Swapping side chains in a nanobody against TsaB

The target is TsaB, the tRNA (Adenosine(37)-N6)-threonylcarbamoyltransferase complex dimerization subunit type 1, from Flavobacteriales, and the binder is a nanobody. Residues are numbered sequentially along each chain.

Target sequence: MTFILHIETATKTCSTAISKNGVLIDIIEEHPENYIHSEKLTSNIQELTKRNQIAFKQLSAVSFSSGPGSYTGLRIGSSTAKGICYALNIPLISIPTLQVYDICARKMGVRGNVCSMIDARRMEVYSCISNGIDVLKQTSPDVLDEDSYLRFDPLTVVGDGAFKVKNIWSHRKIAFLFDVTLSSKYQVELAYKKFNNQDFENLALFEPNYYKEFQTTQAKNSKK

Starting nanobody: QVQLVESGGGLVQAGGSLRLSCAASGSISGIVNMGWYRQAPGKQRELVATIYRNGDIYYADSVKGRFTISRDNAKNTVYLQMNSLKPEDTAVYYCRHKLLIGDELVDYWGQGTQVTVSS

Predicted structure:
Amino acid sequence: MTFILHIETATKTCSTAISKNGVLIDIIEEHPENYIHSEKLTSNIQELTKRNQIAFKQLSAVSFSSGPGSYTGLRIGSSTAKGICYALNIPLISIPTLQVYDICARKMGVRGNVCSMIDARRMEVYSCISNGIDVLKQTSPDVLDEDSYLRFDPLTVVGDGAFKVKNIWSHRKIAFLFDVTLSSKYQVELAYKKFNNQDFENLALFEPNYYKEFQTTQAKNSKK
Amino acid sequence: QVQLVESGGGLVQAGGSLRLSCAASGSISGIVNMGWYRQAPGKQRELVATIYRNGDIYYADSVKGRFTISRDNAKNTVYLQMNSLKPEDTAVYYCRHKLLIGDELVDYWGQGTQVTVSS
Repeated sequence: MTFILHIETATKTCSTAISKNGVLIDIIEEHPENYIHSEKLTSNIQELTKRNQIAFKQLSAVSFSSGPGSYTGLRIGSSTAKGICYALNIPLISIPTLQVYDICARKMGVRGNVCSMIDARRMEVYSCISNGIDVLKQTSPDVLDEDSYLRFDPLTVVGDGAFKVKNIWSHRKIAFLFDVTLSSKYQVELAYKKFNNQDFENLALFEPNYYKEFQTTQAKNSKK
Repeated sequence: QVQLVESGGGLVQAGGSLRLSCAASGSISGIVNMGWYRQAPGKQRELVATIYRNGDIYYADSVKGRFTISRDNAKNTVYLQMNSLKPEDTAVYYCRHKLLIGDELVDYWGQGTQVTVSS
């Protein structure tokens, strides 16, 4: 009997879910105009466990969308996830946020190569490319031009970074999905796979991927 | 100012090989990619191969399996190994470095080197 709590806070969406043996049981989602408070995230988790009659001590792991994404959302979500893992002595599972975007696109019926893309400011994006089975390009920041990722065409591009390439890739065989909403439900299957493979984070050392903050600091420090 | 200097072009028989080099002079930073383009008489310039800073590589379908792009990042140099050359590979080959300067992508082009493949 494997209960996993899933937390998705990489955007302003605050989404929490519980799964049993890799199957979604229940979910609470909110899409506030402002990032949520840590109390609201904790309150939603308590409501999920209470209304499903699952004690906190029955949780087997916590799954967390690890970024890149909103600094504030990732900080709140990771602190909550680590706090639960520490208190219950259970493992933390991380799911890269760009893989969550990929899974979302697949659930919307997209086939073939998907390029998940988050705006990294300036001329950069964070991107990950998958064919639905394998990750073809791992999450990394890239500066894109008209010929970037040509070897993977045709592509479907998903995420808030997609608008950056809309014009410069307009001549290519590319579909664009601009308005994709993340959800903790998209973590369920991959988190269960990672649980069964014991693919866990080191709780003491784990940090969300704040790629945007690191790159901004380097850009400022490159001046004489 | 960046200047690109190509070398390695020439005349070769079909089935032969050539290795092109493109070295940048001057101090450069912010390289996004380095690549090779070619232009045959009466045709538009076409992309042959590109290597990105992150190691991602693209080849045009017409050269896949025959050409290999590589680089020496310390020298800001890009290479094109061209094997199994065909008469249709005859063109002027241009080196191009794409740099990010401030918030703009800027192309630097070499003067070109002639590659002629005889049957």

Every structure here is modelled, and every effect on binding comes from a computed interface score, not from an experiment.

Trial 1 makes the swap Lys98Arg, in CDR3 of the starting nanobody. It is predicted to be strongly beneficial. Lys98 lies against the target's Asp145 and forms a salt bridge with its Glu146; Arg98 forms salt bridges with both. Two neighbouring binder contacts disappear: Tyr37's hydrogen bond to Asp147 and Leu105's packing against Asp145. The likely reason for the gain is that arginine's broad charged group can serve two acidic residues at once. Lys98Arg is carried forward as the current lead.

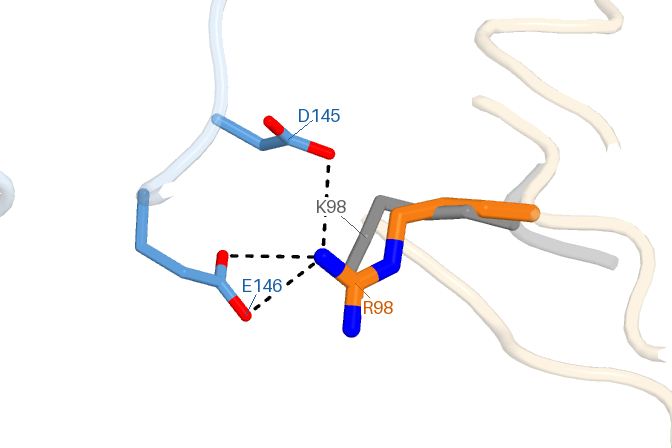
Close-up of Lys98Arg, with the old side chain in gray, the new one in orange and the target's Asp145 and Glu146 in blue. Only one of the repeated predictions is pictured each time, with dashes for its possible hydrogen bonds; the discussion ignores those that don't recur across predictions.

Trial 2 makes the swap Tyr58Arg, in CDR2. The modelled interaction gets much weaker. In the current lead, Tyr58 rests against the target's Leu150. With arginine there, the model no longer settles on a reliable placement for the nanobody, so no new contacts can be read. One plausible reason is charge: the target's Arg151 sits beside Leu150, and a second arginine would be repelled by it. Tyr58 stays.

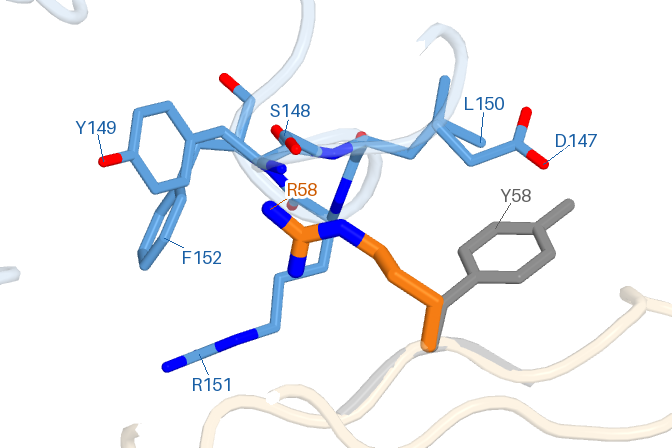
Close-up of Tyr58Arg, the variant laid onto the earlier design's pose, with target residues Asp147 to Phe152 drawn.

Trial 3 makes the swap Asn33Glu, in CDR1. Computed binding goes down sharply. Asn33 makes a hydrogen bond to the target's Asp145, and the variant has no dependable pose in which to look for a replacement. Glutamate is negatively charged, as is Asp145, so repulsion between the two probably contributes. The current lead keeps Asn33.

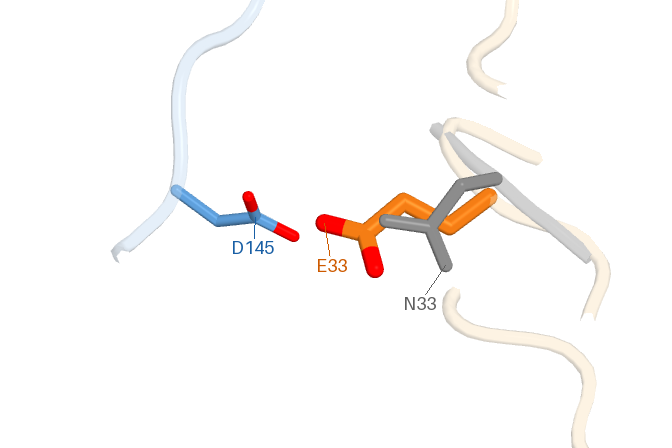
Close-up of Asn33Glu, the variant laid onto the earlier design's pose, with the target's Asp145 drawn.

Trial 4 makes the swap Leu100Phe, in CDR3. It is predicted to be strongly deleterious. Leu100 nestles against Met123 and Val143 of the target, a greasy contact that phenylalanine might seem able to share. Instead, the predicted placement becomes unreliable. Phenylalanine is bulkier, and perhaps the space that takes leucine cannot take a ring, though the contacts alone don't settle it. Leu100 remains.

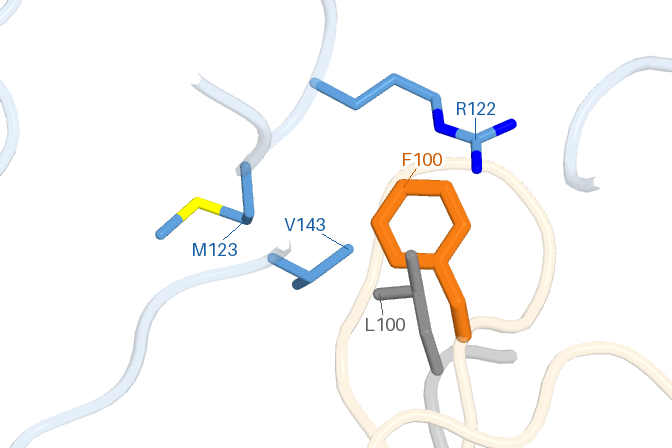
Close-up of Leu100Phe, with the target's Arg122, Met123 and Val143 drawn.

Trial 5 returns to position 98 with Arg98Tyr. Predicted affinity is far lower. The arginine's salt bridges to the target's Asp145 and Glu146 have no counterpart that can be read, because the model is unsure where the variant sits. Tyrosine can form hydrogen bonds, but it carries no positive charge to offer two acidic residues, which probably explains much of the drop. The current lead holds on to Arg98.

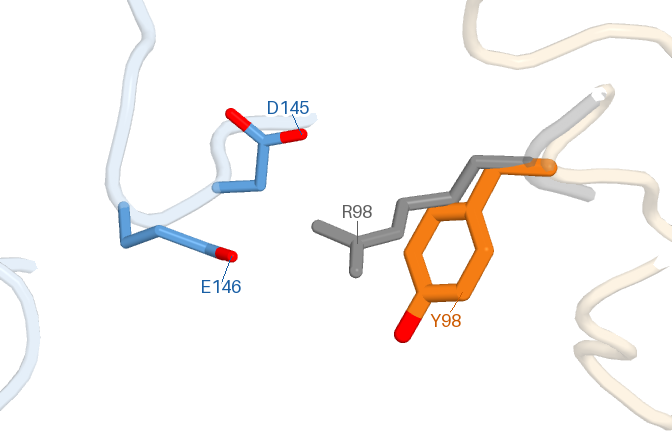
Close-up of Arg98Tyr, the variant laid onto the earlier design's pose, with the target's Asp145 and Glu146 drawn.

Trial 6 makes the swap Ile57Trp, in CDR2. The modelled interaction gets stronger, by a clear margin though a smaller one than in trial 1. Ile57 only grazes the target's Arg151, whereas Trp57 lies firmly against it. Two other binder residues give up some packing: Asp56 against Arg151, and Leu105 against Met123. Tryptophan's large aromatic surface probably suits the arginine side chain better than isoleucine's small one. Ile57Trp joins Lys98Arg in the current lead.

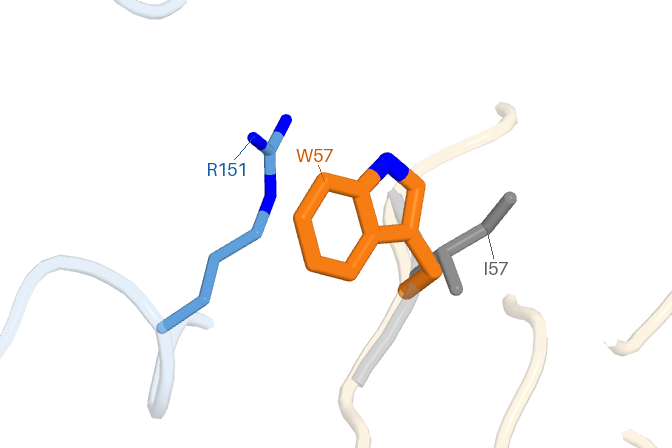
Close-up of Ile57Trp, with the target's Arg151 drawn.

Trial 7 makes the swap Asn33Asp, back in CDR1. It is predicted to be deleterious, though less severely than glutamate at the same position. The nanobody shifts to a different pose, in which Asp33 touches and hydrogen-bonds to the target's Tyr126 rather than meeting Asp145. As with glutamate, a negative charge is probably unwelcome near Asp145. Asn33 stays in place.

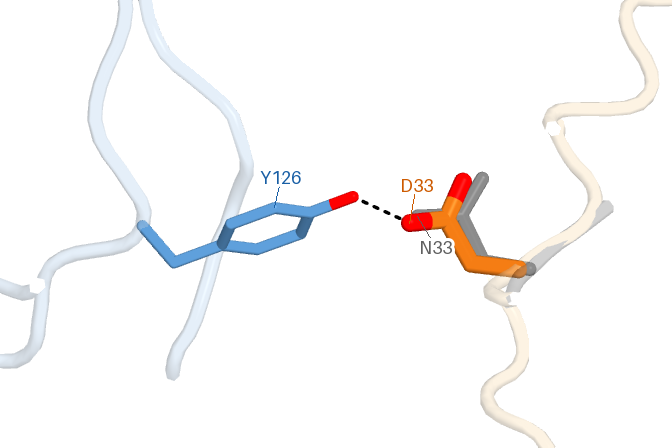
Close-up of Asn33Asp, the old binder laid onto the new pose, with the target's Tyr126 drawn.

Trial 8 makes the swap Asp56Asn, in CDR2. Computed binding falls steeply. Asp56 forms a salt bridge with the target's Arg151, and the asparagine variant yields no trustworthy pose. The two side chains are nearly the same size, so the missing negative charge is the likeliest cause. The current lead keeps Asp56.

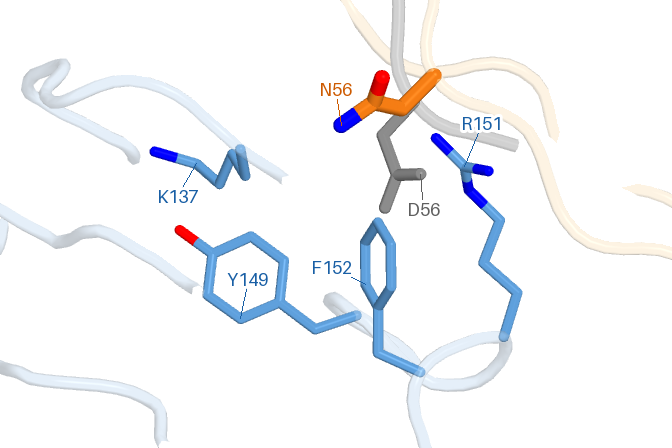
Close-up of Asp56Asn, the variant laid onto the earlier design's pose, with the target's Lys137, Tyr149, Arg151 and Phe152 drawn.

Trial 9 makes the swap Arg98Gly, in CDR3. The modelled interaction becomes far weaker. Arg98 packs against the target's Asp145 and bridges to both Asp145 and Glu146. Glycine has no side chain to do any of this, and the model again fails to place the nanobody with confidence. Together with the tyrosine variant, this suggests that position 98 needs a positive charge. Arg98 is kept.

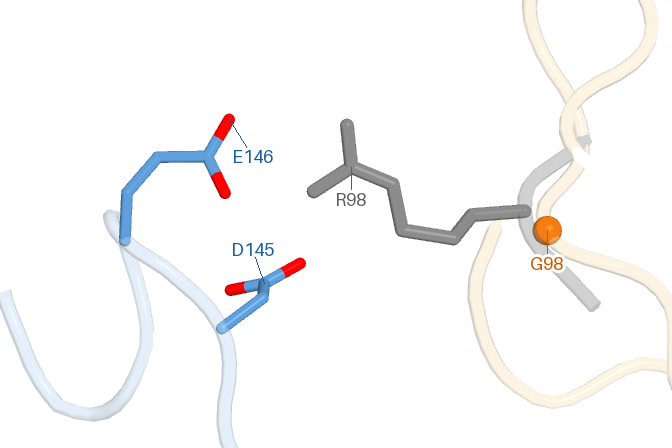
Close-up of Arg98Gly, the variant laid onto the earlier design's pose, with the target's Asp145 and Glu146 drawn.

Trial 10 makes the swap Tyr52Val, in CDR2. Predicted affinity drops by a large amount. Tyr52 is a busy residue: it hydrogen-bonds to the target's Asp145 and to the backbone of Ser148, and it packs against both residues. The valine variant has no well-defined placement. Valine is smaller and cannot form side-chain hydrogen bonds, so it probably cannot stand in for tyrosine. The current lead is unchanged.

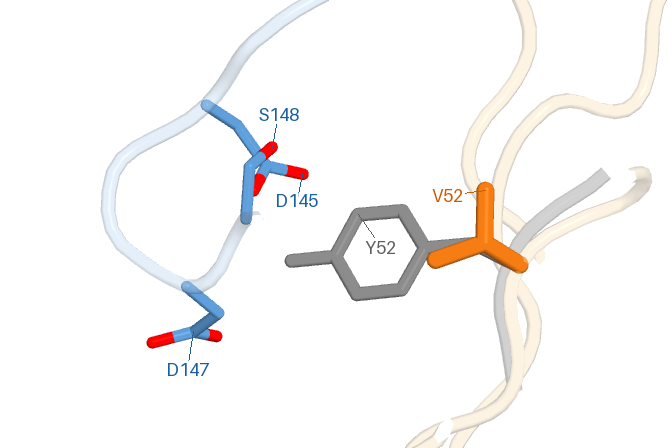
Close-up of Tyr52Val, with the target's Asp145, Asp147 and Ser148 drawn.

Trial 11 makes the swap Tyr52Ser at the same position. It, too, is predicted to be strongly deleterious. Here the pose can be read, and Ser52 has no lasting contact with the target. Asp56 picks up a hydrogen bond to the backbone of Tyr149 and packs against that residue, while Leu100 loses its contact with Val143. Serine has a hydroxyl, as tyrosine does, but is probably too small to reach the target. Tyr52 stays.

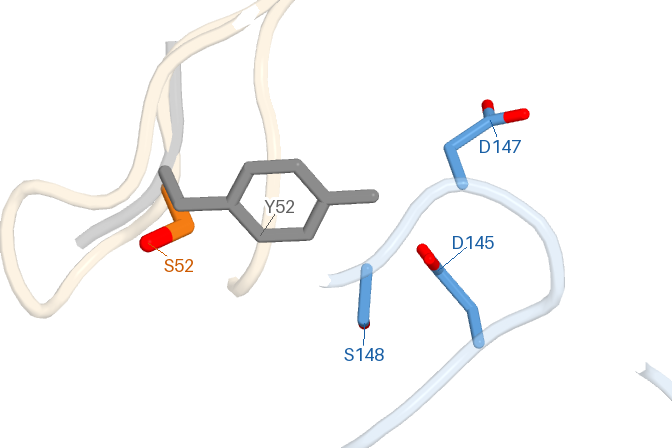
Close-up of Tyr52Ser, with the target's Asp145, Asp147 and Ser148 drawn.

Trial 12 makes the swap Ser29Asn, in CDR1. It is predicted to be neutral. Neither side chain holds a steady contact with the target, which fits the lack of effect. The binder's Arg53 does gain a salt bridge with the target's Glu124, yet this brings no visible improvement. The current lead retains Ser29.

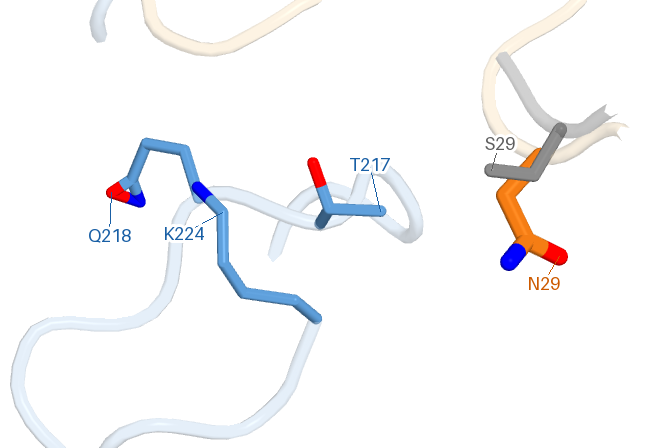
Close-up of Ser29Asn, with the target's Thr217, Gln218 and Lys224 drawn.

Trial 13 makes the swap Asp103Ser, in CDR3. Computed binding stays about level. Asp103 forms a salt bridge with the target's Arg122; Ser103 gives that up and merely brushes Met123. Elsewhere, the binder's Asn54 gains packing against Asp142. That may offset the loss, or the salt bridge may simply count for little in the prediction; the contacts can't say which. Asp103 stays in the current lead.

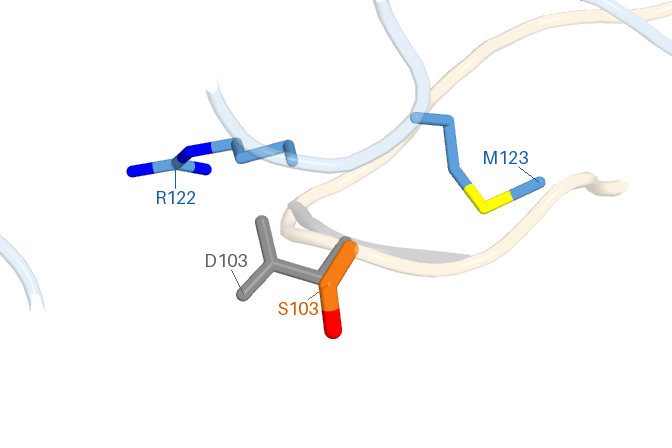
Close-up of Asp103Ser, with the target's Arg122 and Met123 drawn.

Trial 14 makes the swap Asn33Arg, in CDR1. Predicted affinity is clearly higher. Asn33's hydrogen bond to the target's Asp145 gives way to salt bridges with Asp145 and Asp147, plus packing against Asp147. Around it, Tyr52 now packs against Asp147, Arg53 bridges to Glu124 and Asn54 packs against Asp142, while Leu100 loses Val143. Positive charge facing acidic residues is the natural explanation, and it matches the poor showing of glutamate and aspartate here. Asn33Arg is carried forward.

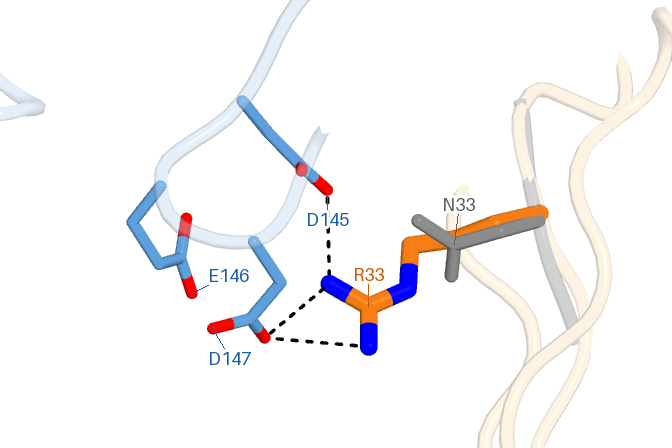
Close-up of Asn33Arg, with the target's Asp145, Glu146 and Asp147 drawn.

The overall best design is therefore Asn33Arg/Ile57Trp/Lys98Arg, and its computed binding is far stronger than that of the starting nanobody.

Final nanobody: QVQLVESGGGLVQAGGSLRLSCAASGSISGIVRMGWYRQAPGKQRELVATIYRNGDWYYADSVKGRFTISRDNAKNTVYLQMNSLKPEDTAVYYCRHRLLIGDELVDYWGQGTQVTVSS

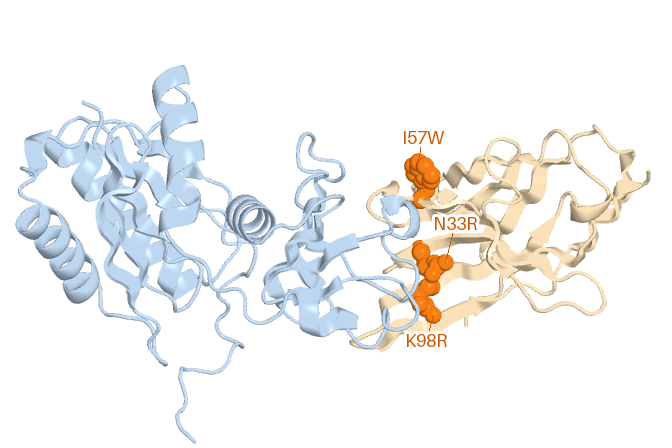
The whole final complex, with the target in pale blue, the binder in pale orange and the side chains that differ from the start shown as orange spheres.

What does this target want from a binder? The predictions favor matching its charges first. Its acidic stretch, Asp145 to Asp147, calls for positive side chains: arginine at binder position 98, where lysine does less well and tyrosine or glycine fails, and arginine at position 33, where asparagine is serviceable but aspartate and glutamate are not. A short way along, the target's Arg151 asks for the reverse. Asp56 appears to need its full negative charge, and Trp57 adds a broad aromatic surface beside it.

Between these charged spots, shape and size seem to matter. Tyr52 combines hydrogen bonds with packing, and neither valine nor serine replaces it. Tyr58 belongs against Leu150 and Arg151, where an arginine is best avoided. Leu100 suits the greasy patch at Met123, and phenylalanine does not, for reasons the contacts leave open. Only one replacement was tried at each of positions 56, 58 and 100, so those lessons are narrower.

Finally, an extra contact is not always a gain. The Asp103 salt bridge can go at no predicted cost, and the one Arg53 gains alongside Ser29Asn brings no predicted benefit. The predictions favor putting effort into positions 33, 52, 56, 57, 58, 98 and 100 before polishing the edges.